The target was a RelE/StbE replicon stabilization toxin from Gammaproteobacteria.

Target sequence: MYKLTYKKSALKALQKIPKAQALKMHQELTAMAQAPYAYKGDWKPMKGQPFWRLRRGSYRAICSIDNGELVVLVLKVGARGDVYK

Starting nanobody, numbered sequentially like the target: QVQLVESGGGLVQPGGSLRLSCAASGITFSESIMGWYRQAPGKQRELVARSFPPYPPIYADSVKGRFTISRDNDKSTVYLQMNSLKPEDTAVYYCNIDYLNLRPAGVIYSWGQGTQVTVSS

Modelled complex:
């Protein structure tokens, strides 16, 4: 089990999205932090970087995993590659 | 301010059962992640069970099949049903809350005062 923490900028990003989505993101990050290497959601290492990405609908959380901690570094809103099709 | 009050601990024989309760106030209970942790003398506090709907509850391997976490949102209370108790379950049991607050932004991570469970013949 990993301790989940947020950088200040990620917390501020949570304030800028609908409350229901912020709660769902927190809940999914919490579930994933129980066993990050066995989590079956849309959770993947980022190529060439010491970071991981959780995708949840149009939201992404960029995280680091270190010494029993999972730190949410950035939370982003972004469309997938078909946003302008 | 968040307050958590545990109850239901006590002395019980091996093979017995207890039901712990934790009443929460000062927060929106239905939005909270609730958990039970325990700490035996000389040991680190460890997770026992965690409830965070809509996800399935999580249990420590040592208690799976014997303990059940449940919640009653109308009473703002989380429960831990402990069956088939063993001497190794002897510990102080702590209720824990994890609540995402948005204004001001932060995670509230609070503990109750604990309730003693002693399993001994």
């Amino acid at each position: 089990m990993y301790k989940l923490t947020y950088k200040k900028s990620a917390l501020k990003a949570l304030q800028k999205i609908p409350k229901a989505q912020a709660l769902k993101m927190h809940q999914e990050l919490t579930a994933m932090a129980q066993a990050p290497y066995a989590y079956k959601g849309d959770w993947k290492p980022m190529k060439g970087q010491p970071f991981w990405r959780l995708r949840r609908g149009s939201y992404r959380a960029i995280c680091s995993i270190d010494n029993g901690e999972l730190v949410v570094l950035v939370l982003k809103v972004g469309a997938r590659g078909d946003v302008y099709k | 301010q968040v307050q958590l009050v545990e109850s239901g601990g006590g002395l019980v024989q091996p093979g017995g059962s207890l039901r712990l309760s934790c009443a929460a106030s000062g927060i929106t209970f239905s939005e909270s992640i609730m958990g039970w942790y325990r700490q035996a003398p000389g040991k680190q506090r460890e997770l026992v069970a965690r409830s965070f709907p809509p996800y399935p509850p999580i249990y420590a391997d040592s208690v799976k099949g014997r303990f059940t976490i449940s919640r009653d949102n109308d009473k703002s209370t989380v429960y831990l049903q402990m069956n088939s108790l063993k001497p190794e379950d002897t510990a102080v049991y702590y209720c824990n809350i994890d609540y995402l607050n948005l204004r001001p932004a932060g995670v509230i991570y609070s503990w109750g005062q604990g309730t003693q469970v002693t399993v001994s013949s």

All structures and binding outcomes here were computed, and none was measured experimentally.

## Step 1

Two CDR2 substitutions, R to A at position 50 and P to Y at position 54, made predicted affinity far lower than that of the starting design, which remained the template. Binder R50 had grazed target T30 and Q34, and P54 had grazed target Q27. The variant could not be placed reliably, and those marginal contacts did not explain the loss.

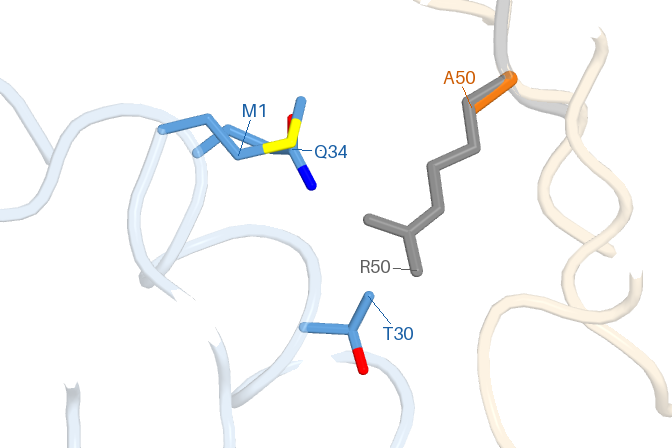
R to A at position 50, overlaid on the template's pose near target M1, T30 and Q34, with the old side chain gray, the new one orange and target residues blue. In every panel, a dashed line is a polar contact in that particular model; a bond that most other predictions lack is treated as absent in the text.

## Step 2

Changing I to L at position 58 in CDR2 was predicted to be harmless but no improvement, and was not kept. Both isomers rested against target Q34, suggesting that the branching of this side chain mattered little.

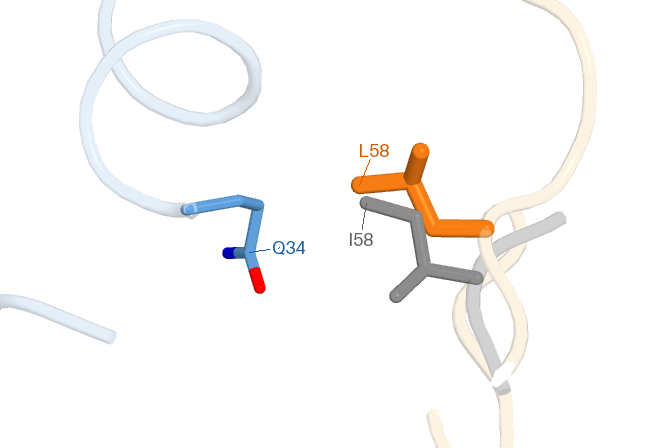
I to L at position 58, beside target Q34.

## Step 3

With R to P at both position 50 (CDR2) and position 103 (CDR3), the design was expected to be a much weaker binder. No dependable pose emerged. In the template, R103 had hydrogen-bonded to the backbone of target Q15. Proline restricts the backbone and lacks an amide hydrogen, so either substitution could have distorted the binding surface.

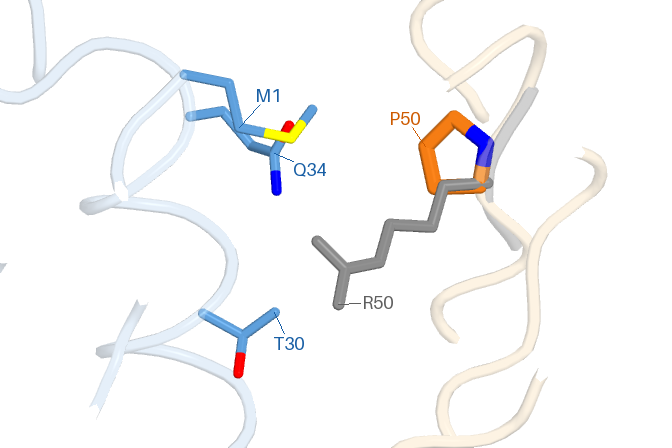
R to P at position 50, overlaid on the template's pose near target M1, T30 and Q34.

## Step 4

Replacing P with A at position 53 (CDR2) and A with G at position 105 (CDR3) was predicted to be harmful. A53 gained a backbone hydrogen bond to target Q27, but binder Y55 lost contact with target E28 and A31. Without the alanine methyl group, position 105 only brushed target L11 and Q15. The lost packing probably outweighed the new bond.

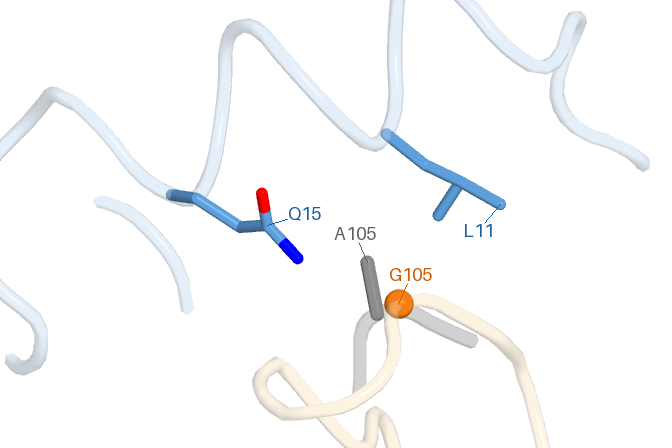
A to G at position 105, beside target L11 and Q15.

## Step 5

Predicted affinity fell sharply with D to L at position 98 and G to F at position 106, both in CDR3. The model could not settle on a pose. Leucine could not reproduce the side-chain hydrogen bonding available to D98, which had bonded to target H26, while phenylalanine added bulk where glycine had skimmed target L11.

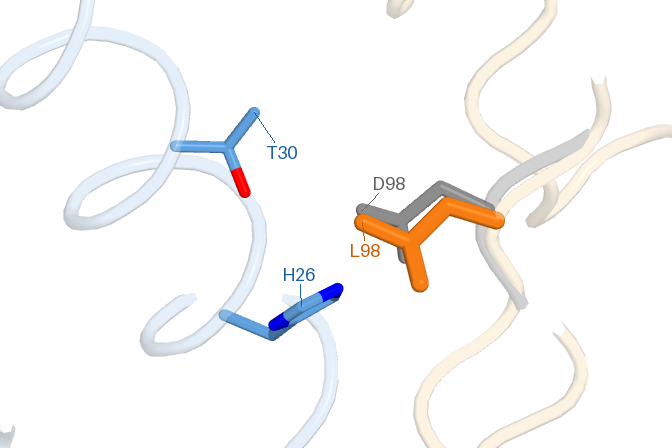
D to L at position 98, overlaid on the template's pose near target H26 and T30.

## Step 6

P to A at position 53, now with Y to F at position 55, gave a design expected to bind more weakly. Its placement was uncertain. Y55 had lain against target Q27, E28 and A31, and phenylalanine retained the ring without the hydroxyl. The substitution shared with step 4 hinted that the rigidity of P53 supported CDR2, although it was never tested alone.

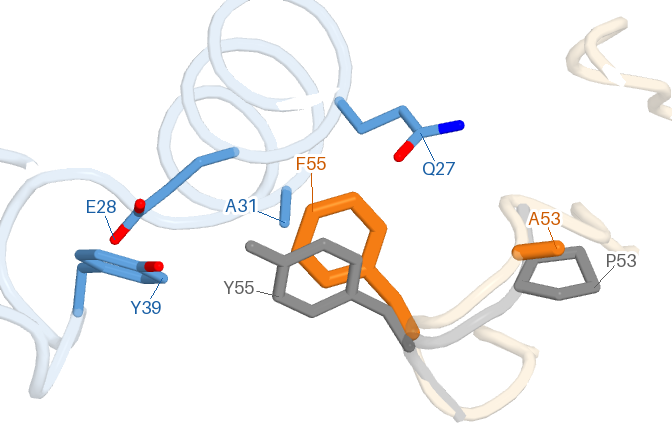
Y to F at position 55 and P to A at position 53, overlaid on the template's pose near target Q27, E28, A31 and Y39.

## Step 7

In CDR3, D to G at position 98 and Y to H at position 99 were together predicted to be very harmful. No trustworthy complex was obtained. Y99 had only skirted target K19, so losing the aspartate that bonded to target H26 seemed the likelier cause.

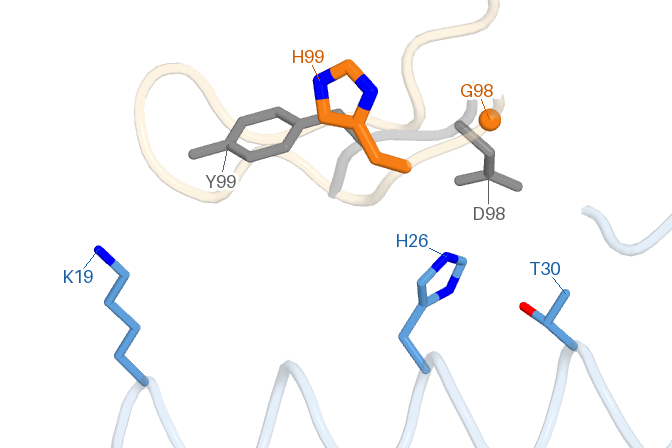
D to G at position 98 and Y to H at position 99, with target K19, H26 and T30.

## Step 8

A far weaker binder was expected from R to W at position 50 combined with L to V at position 100. The pose was again unresolved. In CDR3, L100 had nestled among target L14, A22, L23 and H26, a largely nonpolar patch that the shorter valine may have filled poorly. However, this variant also lacked R50, as did those of steps 1 and 3.

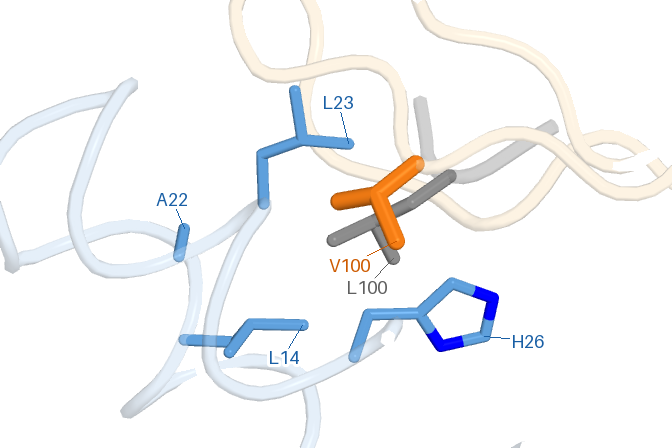
L to V at position 100, among target L14, A22, L23 and H26.

## Step 9

Predicted affinity was higher after F to L at position 52 in CDR2, and this variant became the template. Phenylalanine had contacted target A31, whereas leucine reached both T30 and A31. The smaller, more flexible side chain apparently fitted this helical surface better.

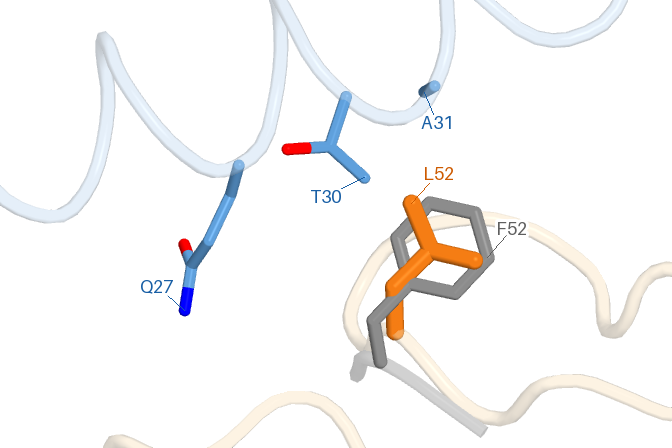
F to L at position 52, near target Q27, T30 and A31.

## Step 10

P to F at position 54 and Y to R at position 55 were jointly predicted to be helpful, and both entered the template. Where proline had grazed target Q27, F54 lay against L23, K24 and Q27 and formed a backbone hydrogen bond to Q27. R55 preserved the tyrosine's contacts and added a hydrogen bond to target Y39.

Nearby, binder L52 and P53 settled against target Q27, while binder I58 gained the contact with A31 that L52 lost. The gain plausibly reflected a better-seated CDR2 as a whole.

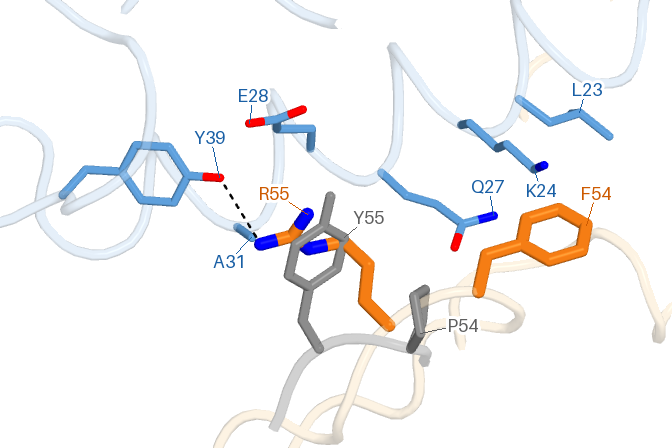
Y to R at position 55 and P to F at position 54, with target L23, K24, Q27, E28, A31 and Y39.

## Step 11

The design carrying F to T at position 54 and G to R at position 106 was expected to be a stronger binder, and it replaced the template. T54 gave up the aromatic packing but kept the backbone bond to target Q27 and added another hydrogen bond to it. Binder R55 lost contact with target A31, and R106, like glycine, only skimmed target L11. The contacts pointed to polar pairing with Q27 as the benefit, though neither substitution was isolated.

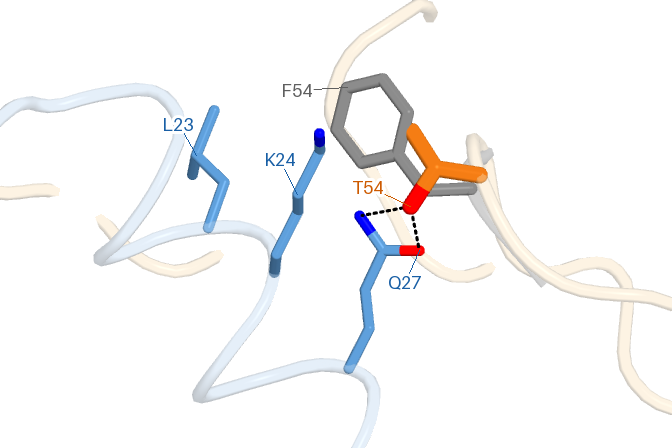
F to T at position 54, near target L23, K24 and Q27.

## Step 12

R to H at position 55 with R to N at position 103 lowered predicted affinity, so the template stood. H55 touched target A31 but lost the arginine's contacts with Q27 and E28 and its bond to Y39, perhaps through shorter reach. N103 still hydrogen-bonded to target Q15, though no longer to its backbone.

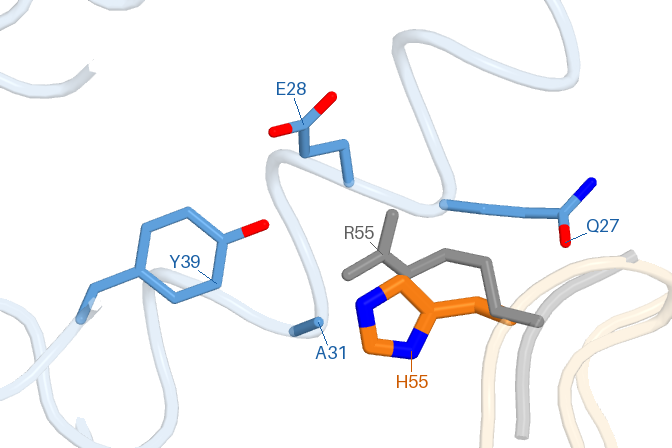
R to H at position 55, near target Q27, E28, A31 and Y39.

## Step 13

Two CDR3 substitutions, D to E at position 98 and V to T at position 107, were predicted to be severely harmful. E98 lost the bond to target H26 and merely brushed T30. The more polar T107 stayed against target Y6 but also left H26. Despite their conservative chemistry, the pair seemed to have loosened the hold on this histidine.

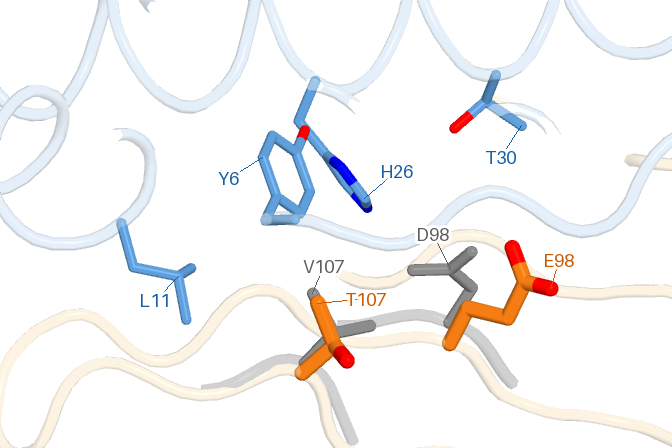
V to T at position 107 and D to E at position 98, with target Y6, L11, H26 and T30.

## Step 14

I to R at position 33 in CDR1 yielded much lower predicted affinity. Isoleucine had sat against target Q27 and T30, whereas arginine only grazed H26, and the nanobody shifted. Binder E31 lost its salt bridge to target K19 and its contact with L23, and P53 left Q27. New framework contacts, Y37 with target Q34 and R45 and Y94 with target M1, did not compensate. A long, charged side chain apparently could not fit the original pose.

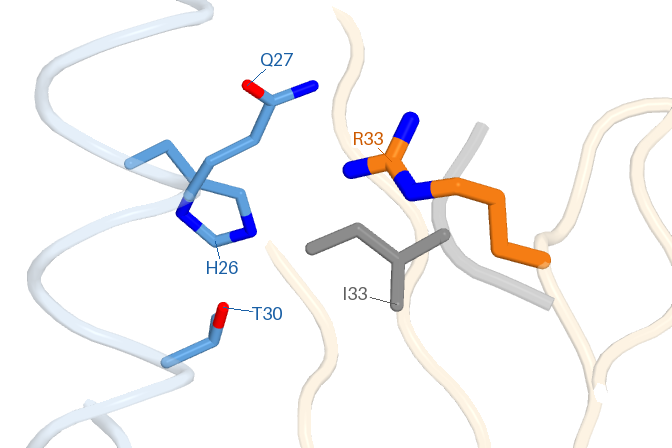
I to R at position 33, near target H26, Q27 and T30.

## Step 15

Predicted affinity was essentially unchanged by R to Y at position 103, which was not adopted. Tyrosine maintained the hydrogen bond to the backbone of target Q15 and also leaned against that residue. Positive charge therefore seemed dispensable here.

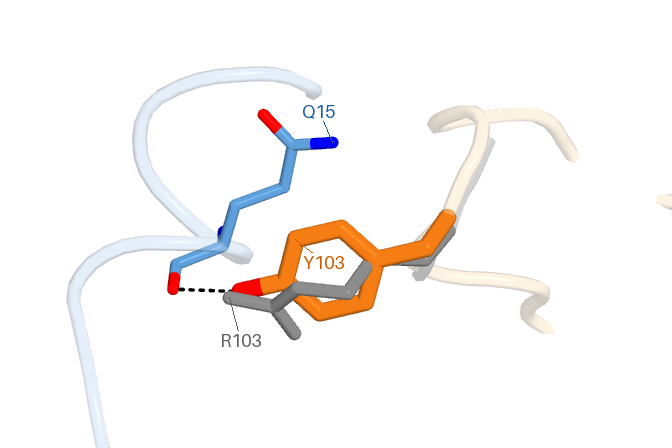
R to Y at position 103, beside target Q15.

## Step 16

Pairing I to V at position 33 with D to E at position 98 produced a design expected to be a far weaker binder. The shorter V33 scarcely reached target Q27 and T30. E98 retained the bond to target H26 this time, so that bond alone was insufficient. Thinner packing, the longer acidic side chain or both may have been responsible.

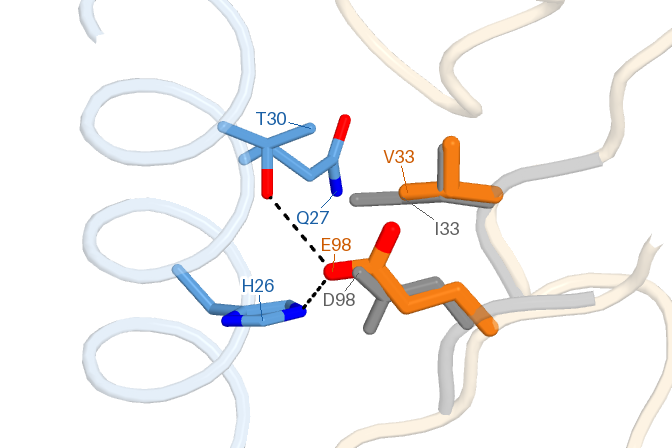
I to V at position 33 and D to E at position 98, with target H26, Q27 and T30.

## Final design and target preferences

The best design came from step 11 and had far higher predicted affinity than the start, with a confidently modelled interface. It carried F to L at position 52, P to T at position 54, Y to R at position 55 and G to R at position 106.

Final sequence: QVQLVESGGGLVQPGGSLRLSCAASGITFSESIMGWYRQAPGKQRELVARSLPTRPPIYADSVKGRFTISRDNDKSTVYLQMNSLKPEDTAVYYCNIDYLNLRPARVIYSWGQGTQVTVSS

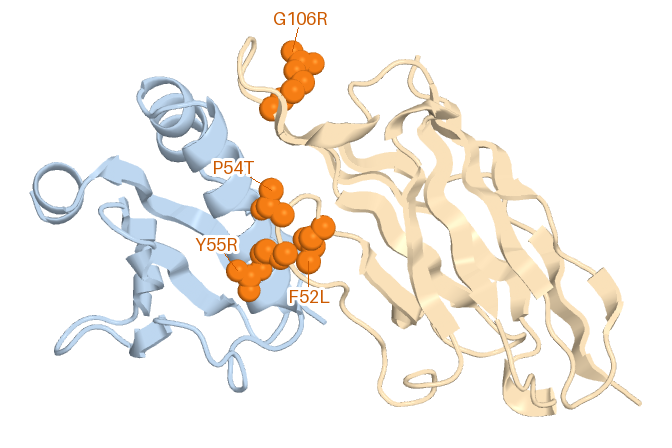
The final complex, with the target pale blue, the binder pale orange and side chains differing from the start as orange spheres.

The predictions favored a CDR2 fitted closely around target Q27, with leucine at position 52, proline at 53, a small hydrogen-bonding threonine at 54 and a long arginine at 55 reaching target E28 and Y39. In CDR1, they favored I33 against target Q27 and T30, with E31 paired to K19.

In CDR3, the preferred design placed nonpolar L100, L102, A105 and V107 across target Y6, L11, L14, Q15, A22, L23 and H26, with D98 bonded to H26. Position 58 accepted isoleucine or leucine, and position 103 accepted arginine or tyrosine, both bonding to the Q15 backbone.

The predictions disfavored arginine at position 33 most directly. They also argued against replacing R50, P53 or D98, shrinking I33, L100 or A105, or making V107 polar, although these changes were tested only in pairs.